Target, the tRNA threonylcarbamoyladenosine biosynthesis protein TsaE from Bacteroidota: MDTLKAKMIMSDILHRHISKSPDDLHFLCSWIEGQPAGQIWCCVGPVGAGKTSMVKQFIRQYGANPEVNSPTYSLWHQYPMKNGHVCHHLDLYRLQSLEEFIELDFFESLENEDVCFIEWPELIETYLEQEMIPFSIIQIEEDQSQREFRILKGITV

Starting binder, an antibody Fv: VH: EVQLQQSGAEIVRSGASVKLSCAASGFIDDDIRFHWVKQRPEQGLEWIGWIMPGGISTAYAPKFQGKATMTADTSSNTAYLQLSRLTSEDTAVYFCNGRFYDESLGLLHYWGQGTTLTVSS VL: DVLMTQTPLSLPVSLGDQASISCRSSQSVQTSLGITLLEWYLQKPGQSPKLLIYKASDLASGVPDRFSGSGSGTDFTLKISRVEAEDLGVYYCFQRRFKKKTFGGGTKLEIK

Predicted starting complex, target first:
């Protein structure tokens, strides 16, 4: 069974946010920043669901340089944060294999208290489990003109 | 088909800065990682750091933080290494290396020819 | 820092001999998935390094099968089954398991 899919089915919702437009993501991002440092956020949802918009909003609020553009040219961006740590944004949509991911040296490059947002995390599911890497899931679902962001516990520590 | 062409030899005064370049030709993948490697005369290889295209993602060996600054220009497929406050210990050959993993071909791996930097007092 | 120790520092051989070069890391360079992030390079005089082996045992494209790599965790070996003149030079092991990447000190393969 797909571990991320199983967690989304069986996990309690830790937090829920309903967005009526991309512009009201500020409160969700404030809640995310309020969590313990060093979080890995696995963002799950269909194309166009708002995964990237949420990350852009987070960088606008807490990034050292609030003028943020979409990282359309790179699968991995590092954003210096006001607090002196780094926000990592990964989009794994175009990766074809776990070996491609391992060549990034992503987890080898993390510092304590860096925050990570990983879009399309399914490719690295087995890696996360076997390395015992704690993560949380941000599940995004669209209902009519609204989007629901559901925060689920990934791996239990 | 992919070739990395490094800039020519440099003789530079102690205390100055220099910017070395590594231009990729035939390359179309913005996810290639560029590494920089230093080799002092009659010495071994020393890793400086890596940069991904787009110039946003980098890592440096602690010895080179503050000494080296890596940048890249994806429009020209060129990686740069800037070295500041040069001393005689910066006299070396500097290699660039481009790498990425192809699912059918495995690790693909390209080296520039090296750039000799001489720091004069 | 991960210290990479190569032995011997110099390995004199006759052409046609088998050669064996060791590399030891101060920490394991293997992921929990069993992927070993260790590479071997050959540098001939006046040339750039050339990749021979990655993942401890996988031959790079265009490398002759007289080269082989083995080992896991902390102890690694590069073997050349029949040394040819084009194999002479300095061999380096390289780990990329950690943020700071490190080379071994090198092993010079030279004629007796």

Binder residues are marked HC (heavy chain) or LC (light chain) and numbered sequentially along each chain; unmarked residues are the target's. All structures and outcomes here came from a predictive model, and none was measured.

The site centered on an acidic stretch comprising helical Glu99, Glu100 and Glu103 and the loop residue Asp105. It was flanked by a strand bearing Trp76 and Gln78 and a helical patch bearing Tyr127, Gln130 and Glu131. The starting design was the first lead.

## Variant 1

With HC arginine 33 changed to lysine and LC leucine 33 to aspartate, the predicted complex was about as tight as the current lead's. HC Lys33 reproduced the arginine's salt bridge to Asp105, packing against Leu104, and hydrogen bonds to the Glu103 and Leu104 backbone. LC Asp33 gave up contact with Tyr127 and gained a backbone hydrogen bond to Glu131, perhaps offset by the two carboxylates' proximity.

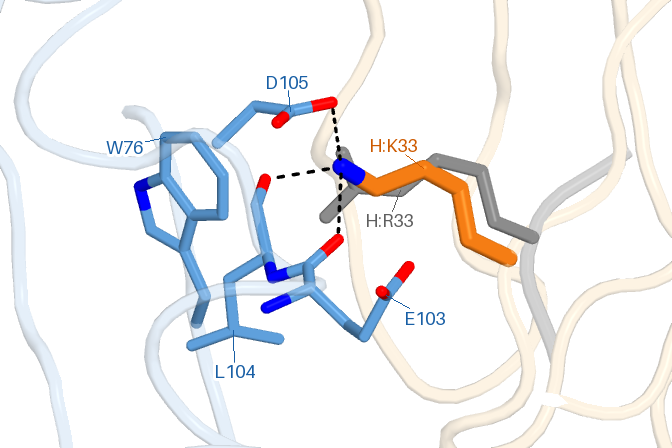
HC arginine 33 to lysine near Glu103, Leu104 and Asp105, with the old side chain gray, the new orange and the target blue. These views use one predicted model apiece and draw its polar contacts as dashes; the text counts only contacts that most of the models share.

## Variant 2

In the model, HC threonine 58 to histidine and LC lysine 101 to arginine left binding no better or worse. LC Arg101 preserved the salt bridge to Asp105, suggesting that either cation served. HC His58 and HC Ser57 gained hydrogen bonds to Gln78, without evident benefit.

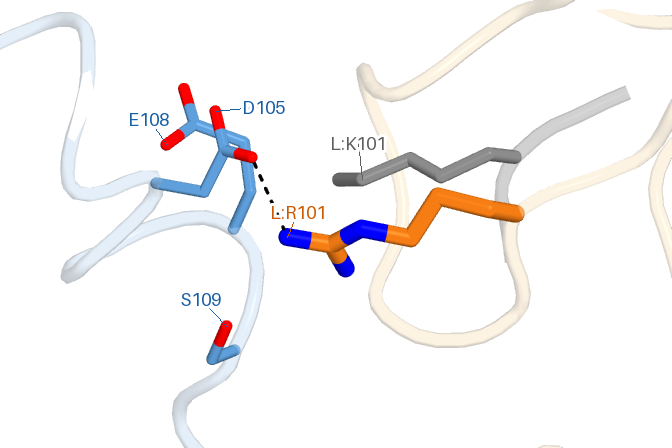
LC lysine 101 to arginine near Asp105, Glu108 and Ser109.

## Variant 3

With HC isoleucine 32 to valine, HC arginine 33 to leucine and LC arginine 96 to lysine in place, the binder was predicted to fall far short of the current lead. No reliable pose emerged. HC Ile32 had made no steady contact, but both arginines had paired with Asp105, and LC Arg96 also with Glu103. Leucine cannot form a salt bridge, making it a plausible but unisolated cause.

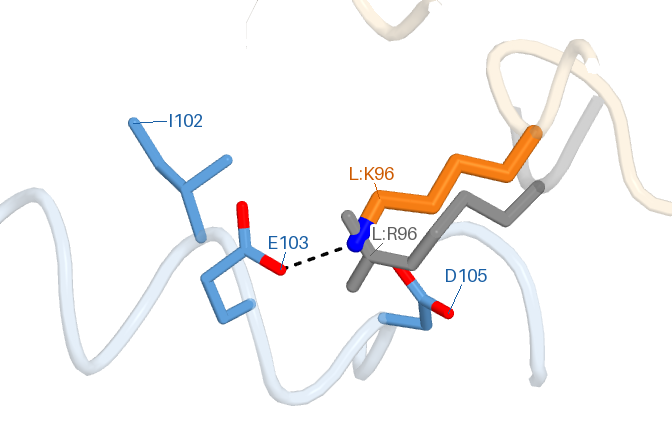
LC arginine 96 to lysine near Ile102, Glu103 and Asp105.

## Variant 4

Under HC arginine 33 to threonine, HC leucine 107 to threonine and LC isoleucine 35 to valine, predicted affinity dropped sharply. The model could not place the binder with confidence. HC Leu107 and LC Ile35 had only grazed Glu103 and Ile102, respectively, so suspicion fell on replacing the long cation at HC 33 with a short, neutral side chain.

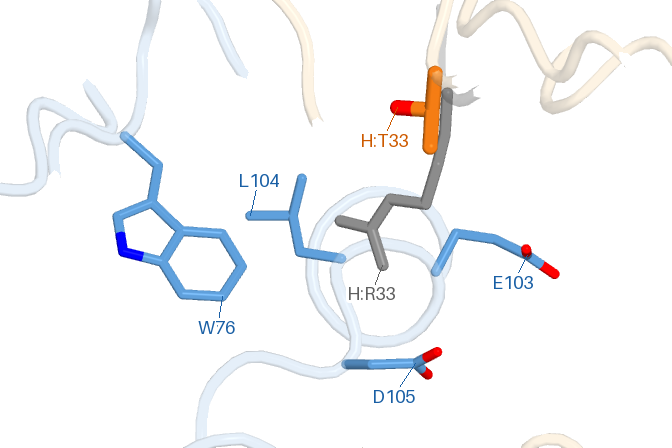
HC arginine 33 to threonine, overlaid on the earlier pose, near Glu103, Leu104 and Asp105.

## Variant 5

Taken together, LC serine 32 to tyrosine and LC arginine 96 to glutamine appeared strongly to disfavor modelled binding. The pose became uncertain. Glutamine lacked the charge that had engaged Glu103 and Asp105, and tyrosine may have been too bulky where serine had hydrogen-bonded to Glu131.

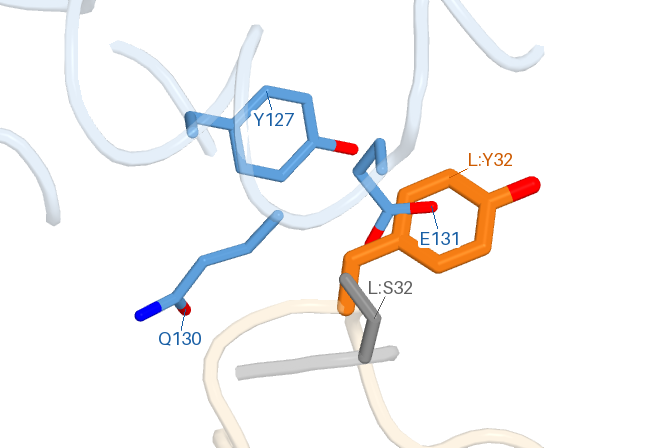
LC serine 32 to tyrosine, overlaid on the earlier pose, near Tyr127, Gln130 and Glu131.

## Variant 6

The complex bearing LC arginine 96 to valine and LC lysine 101 to aspartate was predicted to be much looser than the current lead's. No dependable arrangement was found. Both original residues had formed salt bridges with Asp105, so removing two cations and adding a carboxylate probably turned attraction into repulsion.

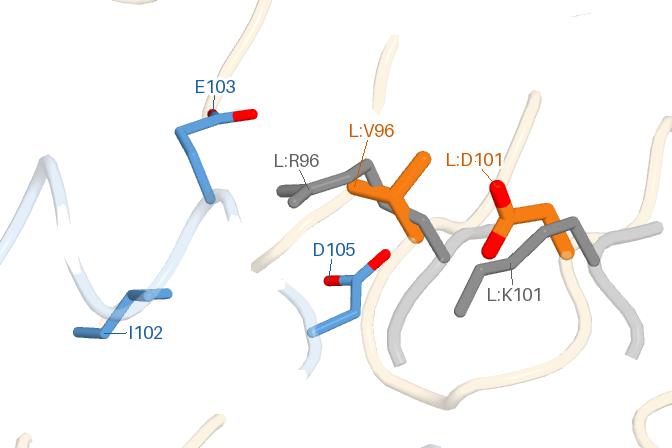
LC arginine 96 to valine and LC lysine 101 to aspartate, overlaid on the earlier pose, near Glu103 and Asp105.

## Variant 7

In the model, HC arginine 33 to leucine and HC tyrosine 101 to serine left the binder far worse at binding. Its placement was unresolved. The tyrosine had lain against Glu99, Glu100 and Glu103 and hydrogen-bonded to Glu99. Serine could hardly cover that surface, but its effect was inseparable from the lost charge at HC 33.

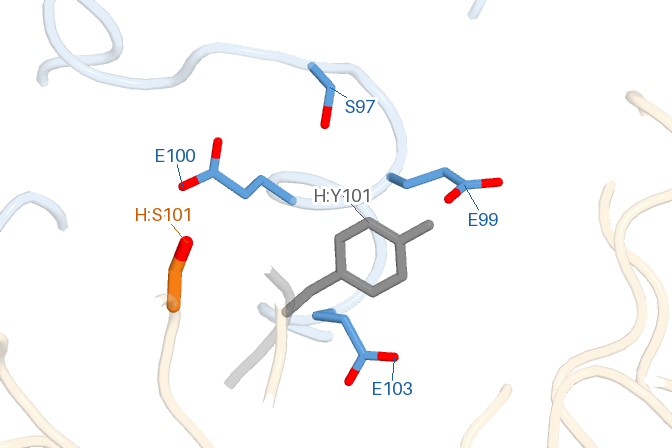
HC tyrosine 101 to serine, overlaid on the earlier pose, near Glu99, Glu100 and Glu103.

## Variant 8

With HC methionine 52 to histidine and LC threonine 31 to valine in place, the binder was predicted to outperform the current lead, and replaced it. The methionine had rested on Trp76 and Leu104; histidine packed against Trp76 and Gln78 and hydrogen-bonded to the Trp76 backbone. LC Val31 met Tyr127, whereas threonine had merely brushed Glu131. Either the polar ring beside the strand or the nonpolar group beside tyrosine could have helped.

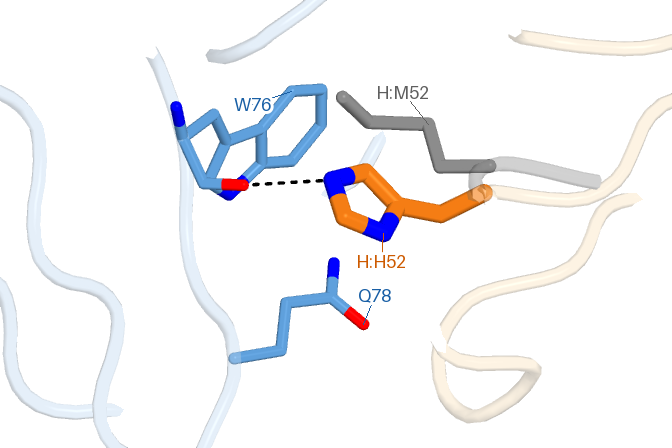
HC methionine 52 to histidine near Trp76 and Gln78, with the old binder overlaid on the new pose.

## Variant 9

Under HC aspartate 31 to asparagine and LC leucine 33 to tyrosine, predicted affinity scarcely moved. HC Asn31 lost the hydrogen bond to Ser74. LC Tyr33 traded packing against Tyr127 and Gln130 for contact with Leu98 and a hydrogen bond to Thr126. Gains and losses may have balanced, and the lead was retained.

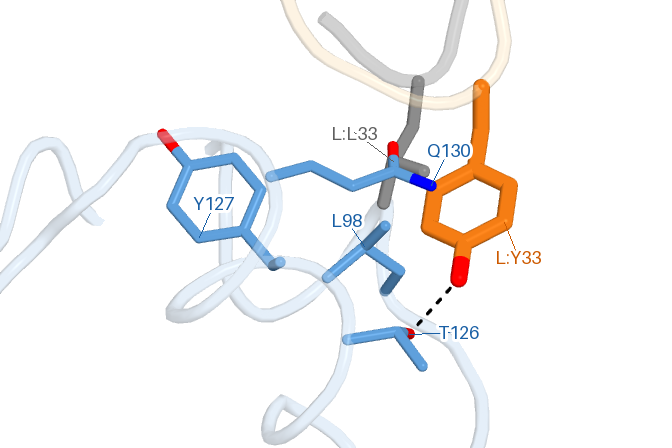
LC leucine 33 to tyrosine near Leu98, Thr126, Tyr127 and Gln130.

## Variant 10

As a pair, HC aspartate 29 to glycine and HC aspartate 31 to glutamate appeared neutral for computed binding. HC Asp29 had only skimmed Tyr73 and Arg94. The longer HC Glu31 lay against Leu75 instead of bonding to Ser74, again suggesting that this hydrogen bond was dispensable.

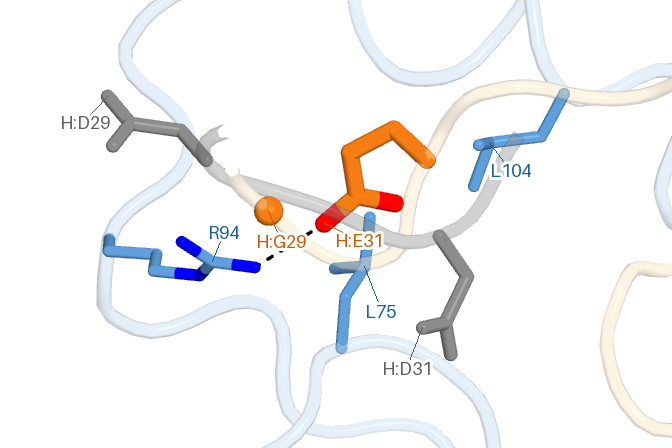
HC aspartate 31 to glutamate and HC aspartate 29 to glycine near Leu75, Arg94 and Leu104, with the old binder overlaid on the new pose.

## Variant 11

The complex carrying HC glycine 54 to threonine, HC glutamate 103 to serine and LC serine 32 to alanine was predicted to be tighter, and this variant became the current lead. HC Thr54 packed against and hydrogen-bonded to Gln78, where glycine had made no steady contact. HC Ser103 removed a negative charge near the acidic helix, plausibly easing repulsion. LC Ala32 surrendered hydrogen bonds to Glu131 but added packing against Tyr127. Their separate contributions remained unknown.

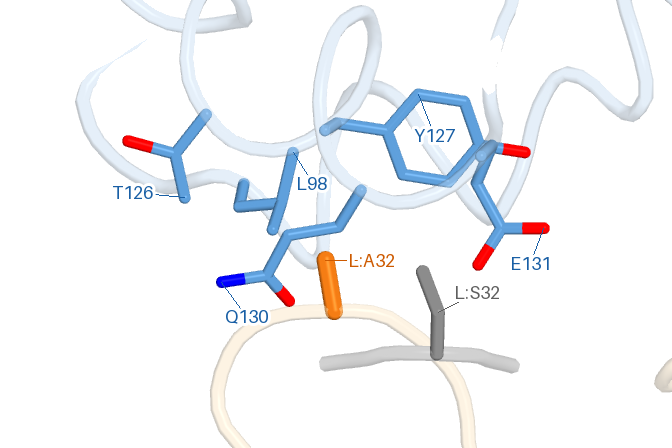
LC serine 32 to alanine near Tyr127, Gln130 and Glu131.

## Variant 12

In the model, LC arginine 96 to lysine and LC lysine 100 to proline improved binding, and both were carried forward. The contacts did not explain the gain. LC Lys96 kept the salt bridge to Glu103 but lost the one to Asp105 and the hydrogen bonds to the target backbone. Neither residue at LC 100 made steady contact, although proline may have stiffened the loop. Tolerance of LC Lys96 here pointed to the HC substitutions as the likelier problem in variant 3.

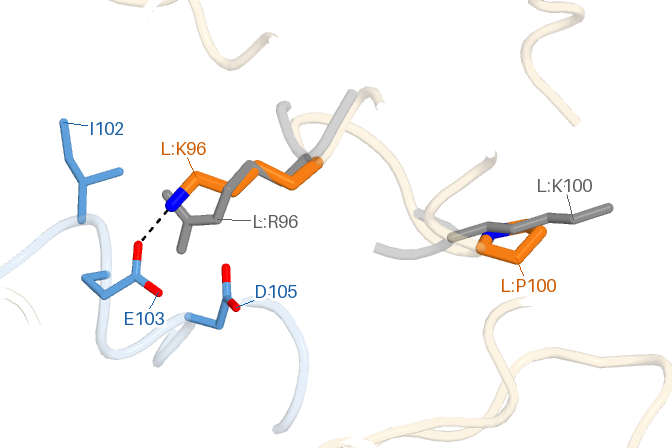
LC arginine 96 to lysine and LC lysine 100 to proline near Ile102, Glu103 and Asp105.

## Variant 13

With HC arginine 33 to leucine and LC leucine 33 to glycine in place, the binder was predicted to underperform the current lead by a wide margin. HC Leu33 still touched Leu104 but lost the salt bridge and both hydrogen bonds, suggesting that packing alone was insufficient. LC Gly33 also forfeited packing against Leu98 and Thr126, so both substitutions may have contributed.

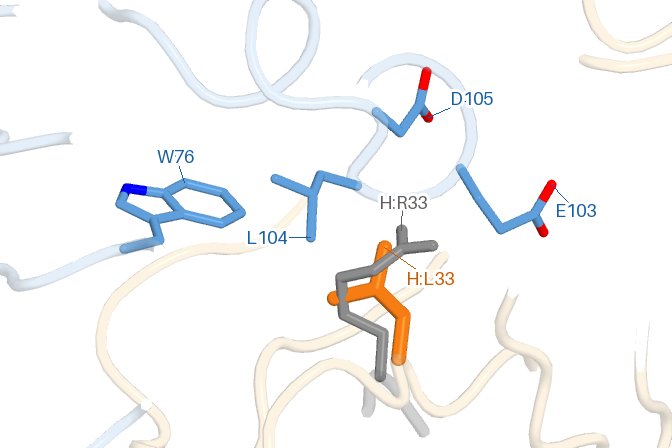
HC arginine 33 to leucine near Glu103, Leu104 and Asp105.

## Variant 14

Under HC aspartate 29 to serine, HC arginine 33 to lysine and HC histidine 109 to asparagine, predicted affinity held level, leaving the lead unchanged. HC 29 and HC 109 made no steady contact before or after. HC Lys33 kept the Asp105 salt bridge and the hydrogen bond to the Glu103 backbone, consistent with charge and reach mattering more than arginine itself.

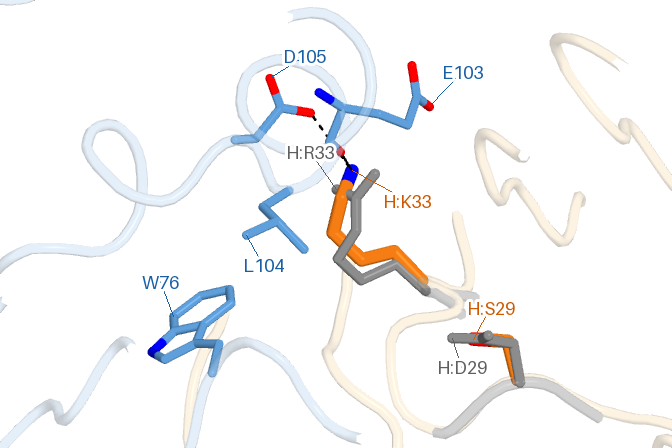
HC arginine 33 to lysine and HC aspartate 29 to serine, with Glu103, Leu104 and Asp105.

## The resulting design

The best design was variant 12, which had a confidently modelled interface and was predicted to bind far better than the start. It carried HC His52, Thr54 and Ser103, and LC Val31, Ala32, Lys96 and Pro100.

Final sequence: VH: EVQLQQSGAEIVRSGASVKLSCAASGFIDDDIRFHWVKQRPEQGLEWIGWIHPTGISTAYAPKFQGKATMTADTSSNTAYLQLSRLTSEDTAVYFCNGRFYDSSLGLLHYWGQGTTLTVSS VL: DVLMTQTPLSLPVSLGDQASISCRSSQSVQVALGITLLEWYLQKPGQSPKLLIYKASDLASGVPDRFSGSGSGTDFTLKISRVEAEDLGVYYCFQKRFKPKTFGGGTKLEIK

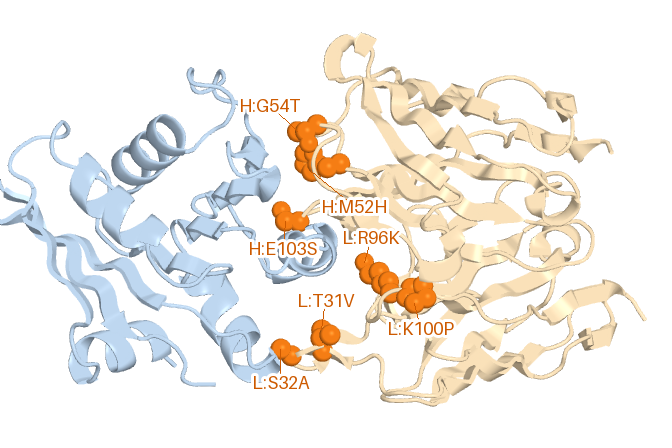
The whole final complex, with the target pale blue, the binder pale orange and side chains differing from the start as orange spheres.

The predictions favored long cations facing the acidic center: arginine or lysine at HC 33 and LC 101 for Asp105, and at LC 96 for Glu103. HC Arg99 and LC Lys55, never varied, added salt bridges to Glu103 and Glu99, while HC Tyr101 covered the same helix.

On the flanks, the favored combinations set polar side chains that also pack, HC His52 and Thr54, against Trp76 and Gln78, and small nonpolar ones, LC Val31 and Ala32, against Tyr127. HC 29 and HC 31 were permissive.

Above all, the predictions argued against neutral residues at HC 33 or LC 96, since every variant carrying one fared far worse, though always alongside other substitutions. Aspartate at LC 101, serine at HC 101, tyrosine at LC 32 and glycine at LC 33 were also suspect, on weaker evidence.